Biochemist: The target is the DUF3768 domain-containing protein from Pontibacterium: MNERTELIRKYNDSFRSRVADPIACQHLIDADLLHIHFTVGIGALTGGGPGYLEILGAVQNAEISEGNDPYGEHDFGAFEHKGAKCYWKFDYYDKLKARGSEDPADLDLTLRVLTIMLASEY

The starting minibinder is: MSPELRERVEEYVIGLRSKRRRLVERGELPEDLAKVNLWAAAPTILIGDPSVDRVAAERERVGESAGPPTVETFDQVIEVLRRILAQ

Predicted structure:
């Protein structure tokens, strides 16, 4: 695994490990490093509000199977929540969220968008 | 400084650079950011670490001015945090 991929993986793991901590997660959001998107299906599944924090706990604790991670970036995973099959996924944008990041290994250039969705919505 | 705190400070500095870039490109900050006192906010990331004293010393040395953060304000705060990270 090359150095660029190792950095991308490190950042994805580091950010995901903090999404269920409201204070730590807010620090990432305030630093223009992270945005979290819950799909309509996840809103319905969780009821919103505290339910969002609960499903973020599932995302934080989800394992990544090798079959779902062919490039080693840890940017996608599957998990089950309240009996539904769900996915989480990082996408890498520029800071204006206008286009893809020029270098996902460079935090000064990148906004990570974590999307949480039902498998049926993917 | 613990590795975890070092990472938090590095992330905070990235956030400051992002906001500085926005100020340069657009000539202004959103109202909420324009009301933030950067010299008051920066020590909060360092609570419990001796390096907080270096921020306080630099704040006193430069003599912060009232009003919205300027590009110079961002540069001053970024530089003191960068020096702390370099130790």
């Amino acid at each position: 695994m090359n150095e660029r991929t190792e950095l991308i993986r490190k950042y994805n793991d580091s950010f995901r490990s903090r999404v269920a901590d409201p204070i730590a997660c807010q620090h990432l959001i305030d630093a223009d490093l992270l945005h979290i998107h819950f799909t309509v299906g996840i809103g319905a599944l969780t009821g919103g509000g505290p339910g969002y924090l609960e499903i973020l706990g599932a995302v934080q604790n989800a394992e990544i199977s090798e079959g779902n991670d062919p490039y080693g970036e840890h940017d996608f995973g599957a998990f089950e929540h309240k009996g539904a099959k769900c996915y989480w996924k990082f996408d890498y944008y520029d800071k204006l969220k206008a286009r893809g990041s020029e270098d996902p290994a460079d935090l000064d250039l990148t906004l990570r968008v974590l999307t949480i969705m039902l498998a049926s919505e993917y | 400084m613990s590795p975890e705190l070092r990472e938090r400070v590095e992330e905070y500095v990235i956030g400051l650079r992002s906001k500085r870039r926005r100020l340069v490109e657009r000539g202004e900050l959103p109202e909420d950011l324009a009301k933030v006192n950067l010299w008051a906010a920066a020590p909060t990331i360092l609570i419990g670490d001796p390096s907080v004293d270096r921020v306080a010393a630099e704040r006193e040395r430069v003599g912060e001015s009232a009003g919205p953060p300027t590009v110079e304000t961002f540069d001053q705060v970024i530089e003191v945090l960068r020096r702390i990270l370099a130790q």

Structural biologist: All structures and outcomes here are computed, not measured.

Biochemist: What does I14E/G15L do?

Structural biologist: It gives a large predicted loss. Binder Ile14 originally rests against target Leu107 and Asp108, while Gly15 grazes target Ala31. The variant has no reliable pose. Acid beside Asp108 or bulk at position 15 could be responsible.

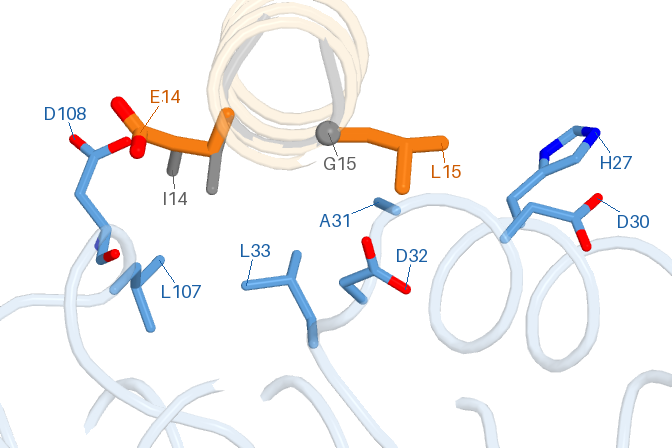
I14E/G15L laid onto the earlier pose near target Ala31, Leu107 and Asp108, with old side chains gray, new ones orange and target residues blue. Dashes in these pictures mark polar contacts in a single prediction; a bond that most other predictions lack is treated as absent in the text.

Biochemist: And K19A?

Structural biologist: It is far inferior to the start by the score. Binder Lys19 hydrogen-bonds to the backbone of target Asp30, whereas alanine keeps no stable contact, probably lacking both the reach and a donor group.

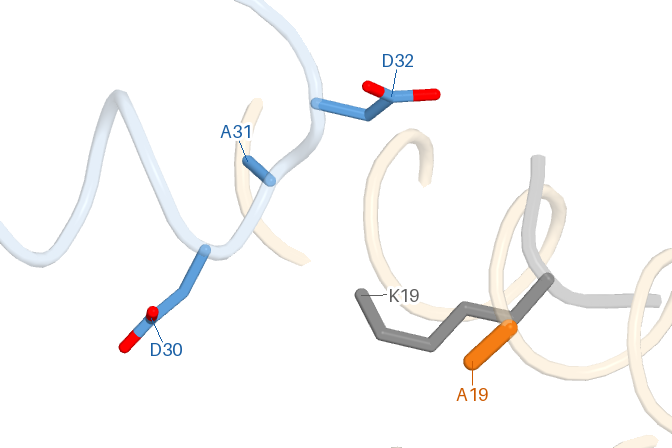
K19A beside target Asp30, Ala31 and Asp32.

Biochemist: What about G15I?

Structural biologist: The predicted loss is large, and the binder cannot be placed confidently. With glycine already brushing target Ala31, there may be no room for a branched side chain.

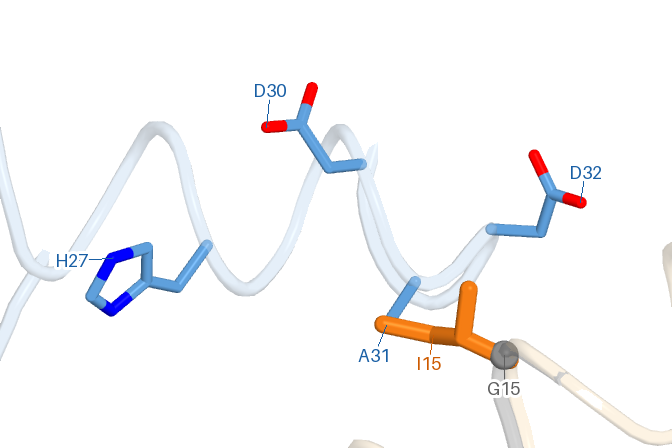
G15I laid onto the earlier pose near target His27 and Ala31.

Biochemist: How does I14R/R21H fare?

Structural biologist: By the score it is much inferior, with no dependable pose. It replaces the binder's nonpolar contact with target Leu107, along with an arginine that skims target Lys95 and Asp108. Neither mutation can be blamed individually.

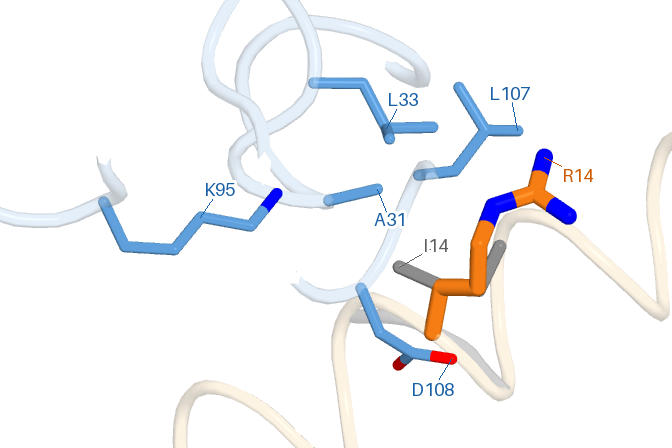
I14R laid onto the earlier pose near target Leu107 and Asp108.

Biochemist: And R17Y?

Structural biologist: That brings a large predicted loss and an uncertain pose. Binder Arg17 forms a salt bridge with target Asp108, which neutral tyrosine cannot reproduce, so this arrangement may depend on it.

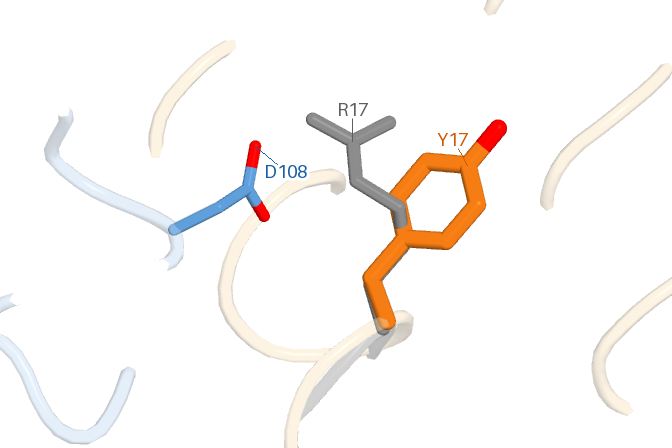
R17Y laid onto the earlier pose beside target Asp108.

Biochemist: What happens with E7I?

Structural biologist: It comes out far inferior by the score. Binder Glu7 hydrogen-bonds to target Ser14 and pairs with target Arg18. Isoleucine yields no trustworthy pose, suggesting that this polar patch suits a nonpolar group poorly.

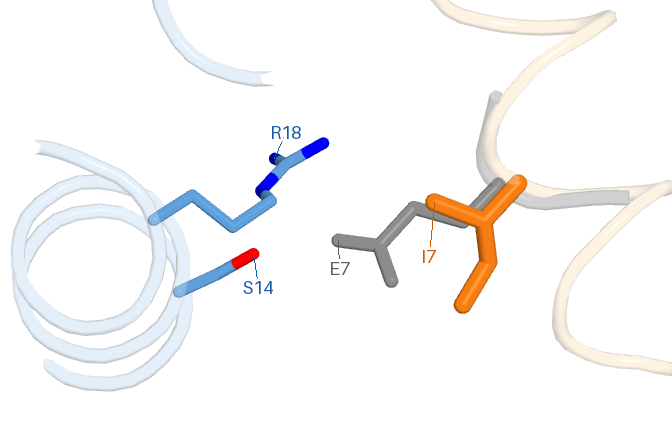
E7I near target Ser14 and Arg18.

Biochemist: What about R21W?

Structural biologist: A large loss is predicted, with the placement unresolved. Binder Arg21 has only glancing contact with target Lys95 and Asp108, which hardly explains so large an effect.

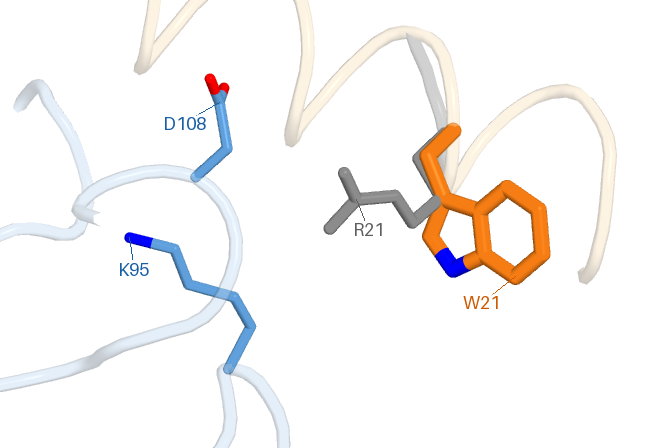
R21W laid onto the earlier pose near target Lys95 and Asp108.

Biochemist: And S18W?

Structural biologist: The score marks it as far inferior, so the start remains the running best. Binder Ser18 sits against target Asp32 and hydrogen-bonds to it. Tryptophan gives no convincing pose, perhaps because it crowds that loop.

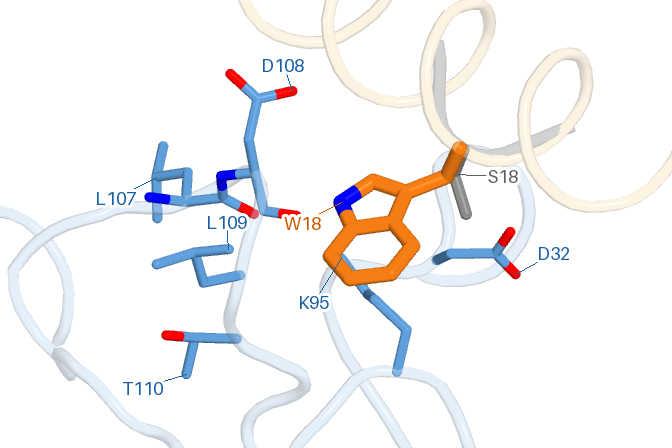
S18W laid onto the earlier pose near target Asp32, Leu107 and Asp108.

Biochemist: What does R8F/E11I do?

Structural biologist: It is a predicted gain and becomes the running best. Binder Arg8 sat near the like charge of target Arg18, whereas Phe8 packs against target Arg18, Ala24, His27 and Leu28. Binder position 11 trades a salt bridge to Arg18 and contact with Leu33 for packing against target Tyr11, Phe15 and Leu107.

Binder Tyr12 also meets target His27, while binder Arg17 and Ser18 lose their links to target Asp108 and Asp32. Burying nonpolar surface and easing repulsion plausibly outweigh those losses, though the credit belongs to the pair.

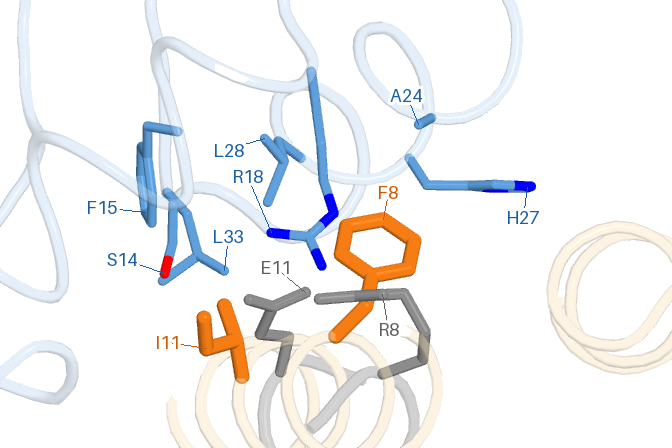
R8F/E11I against target Phe15, Arg18, Ala24, His27 and Leu28.

Biochemist: On that background, what about Y12S?

Structural biologist: It produces a large predicted loss. Binder Tyr12 lies against target His27 and Ala31, and serine holds neither, presumably being too small to cover them. Binder Ser18 also loses a hydrogen bond to the backbone of target Asp108.

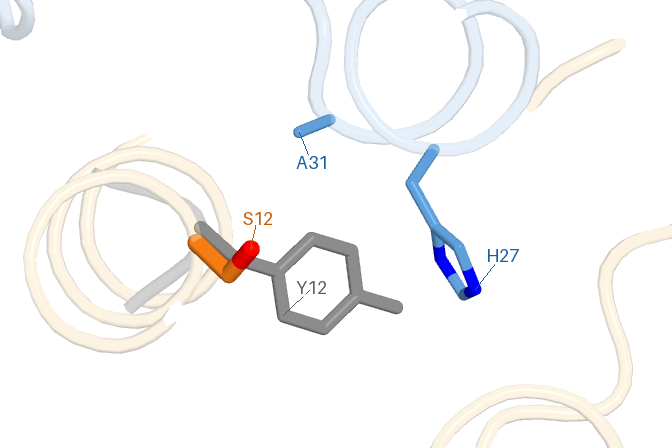
Y12S beside target His27 and Ala31.

Biochemist: And E4D?

Structural biologist: This variant is superior by the score and is carried forward. Binder position 4 keeps its backbone hydrogen bond to target Arg18 and adds a salt bridge with it. The shorter side chain seems to position the carboxylate better.

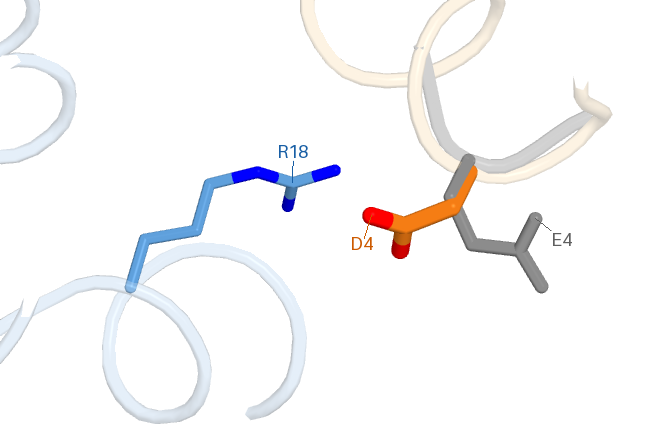
E4D beside target Arg18.

Biochemist: How does F8R/I45L compare?

Structural biologist: It is far inferior to the running best by the score. Binder Arg8 merely grazes target His27, giving up phenylalanine's broad packing, and Leu45, in the third helix, loses isoleucine's contact with His27. The pose shifts and restores the bridge from binder Arg17 to target Asp108, apparently without compensating. The two mutations' effects cannot be separated.

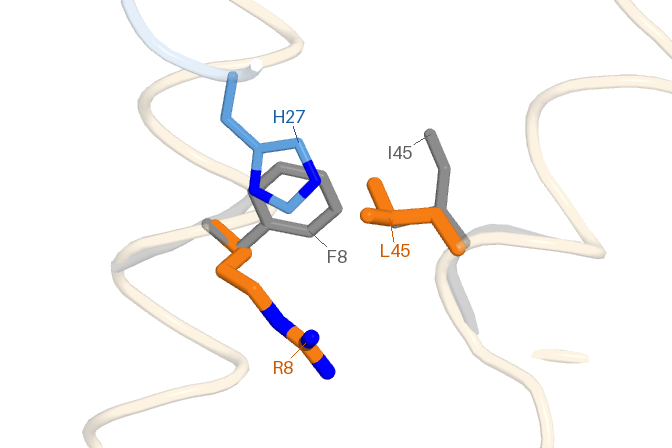
F8R/I45L near target His27, with the old binder laid onto the new pose.

Biochemist: What about F8W?

Structural biologist: The score is essentially unchanged, so Phe8 stays. Tryptophan still packs against target Arg18, Ala24 and Leu28, though not His27. Binder Tyr12 and Leu16 make new contacts with His27, while binder Asp4 and Glu7 lose bonds to Arg18. These changes may roughly cancel.

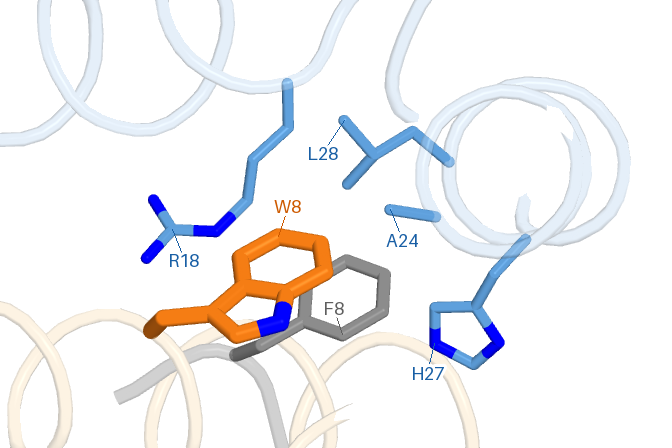
F8W among target Arg18, Ala24, His27 and Leu28.

Biochemist: And E7D?

Structural biologist: A predicted gain makes this the new running best. Binder Asp7 rests against target Lys10, giving up glutamate's bonds to target Ser14 and Arg18. The pose shifts: binder Tyr12 gains a backbone hydrogen bond with target His27, Leu16 packs against that histidine, and Ser18 bonds to the backbone of target Ala31. Binder Asp4 loses its backbone bond to Arg18.

The new seating may help, but F8W gains the same three contacts without improving, so they are an incomplete explanation.

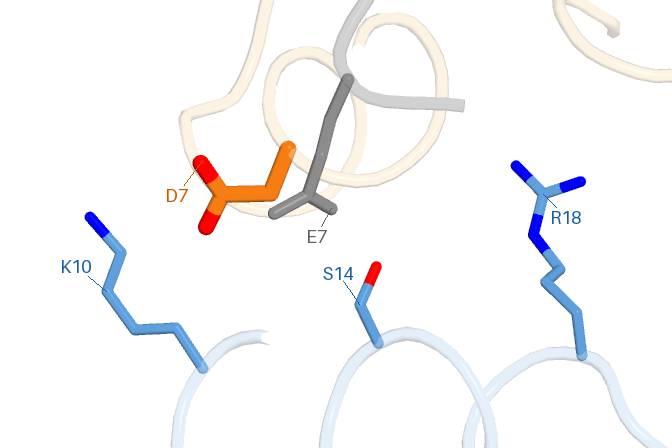
E7D near target Lys10, Ser14 and Arg18.

Biochemist: What does F8L do?

Structural biologist: It causes a large predicted loss. Binder Phe8 now nestles against target Ser14, Arg18, Ala24 and Leu28. Leucine only skims the surface, in a different pose. Since tryptophan is tolerated, this site seems to need a broad aromatic face rather than just a nonpolar group.

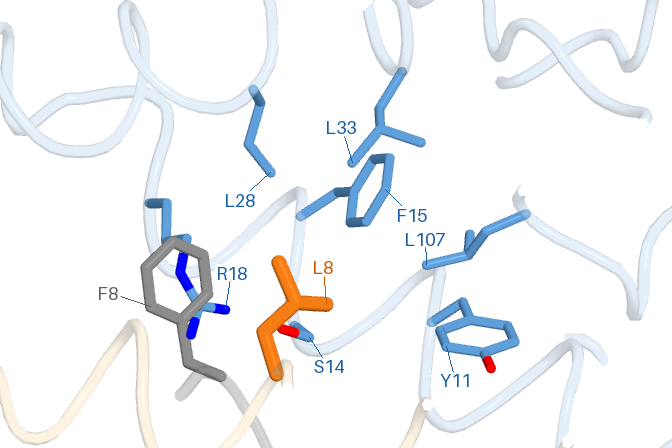
F8L near target Ser14, Phe15, Arg18 and Leu28.

Biochemist: And K19A on the running best?

Structural biologist: Here too it is far inferior by the score. Binder Lys19 now hydrogen-bonds to target His27 and lies along His27, Asp30 and Ala31, none of which alanine holds. Binder Ser18 loses its bond to Ala31, and binder Asp32 ends up near target Asp30, so removing the positive charge may also expose repulsion.

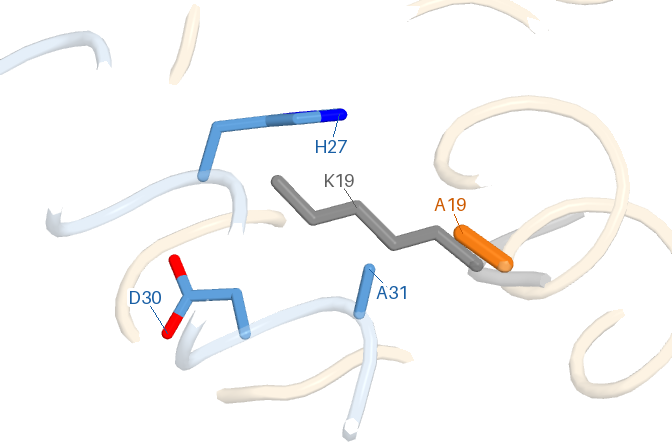
K19A beside target His27, Asp30 and Ala31.

Biochemist: Which design is best overall?

Structural biologist: E4D/E7D/R8F/E11I, which is far superior to the start by the score and has a confidently predicted interface: MSPDLRDFVEIYVIGLRSKRRRLVERGELPEDLAKVNLWAAAPTILIGDPSVDRVAAERERVGESAGPPTVETFDQVIEVLRRILAQ

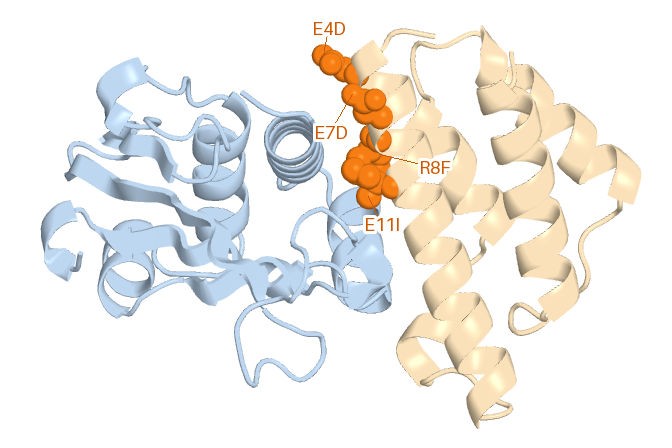
The whole final complex, with the target pale blue, the binder pale orange and side chains that differ from the start as orange spheres.

Biochemist: So what does this target want from a binder?

Structural biologist: The predictions favor a helix with an aromatic residue at position 8, against target Arg18, Ala24 and Leu28. Beside it, Ile11 covers target Tyr11, Phe15 and Leu107, and Ile14 also meets Leu107, although neither was varied alone. Binder Tyr12 and Leu16 lie against target His27, Ser18 bonds to the backbone of target Ala31, and Lys19 supplies a long, positive side chain by target His27 and Asp30. From the other helices, binder Leu33, Thr44 and Ile45 touch target Asp30, Ile23 and Ala24, respectively.

Aspartate is favored over glutamate at binder positions 4 and 7, though Asp4 has no clear contact in the final pose. The predictions argue against leucine at 8, isoleucine at 7 and shortening Tyr12 or Lys19. In the starting design, they also disfavor bulk at 15 and 18 and aromatic replacements for Arg17 or Arg21.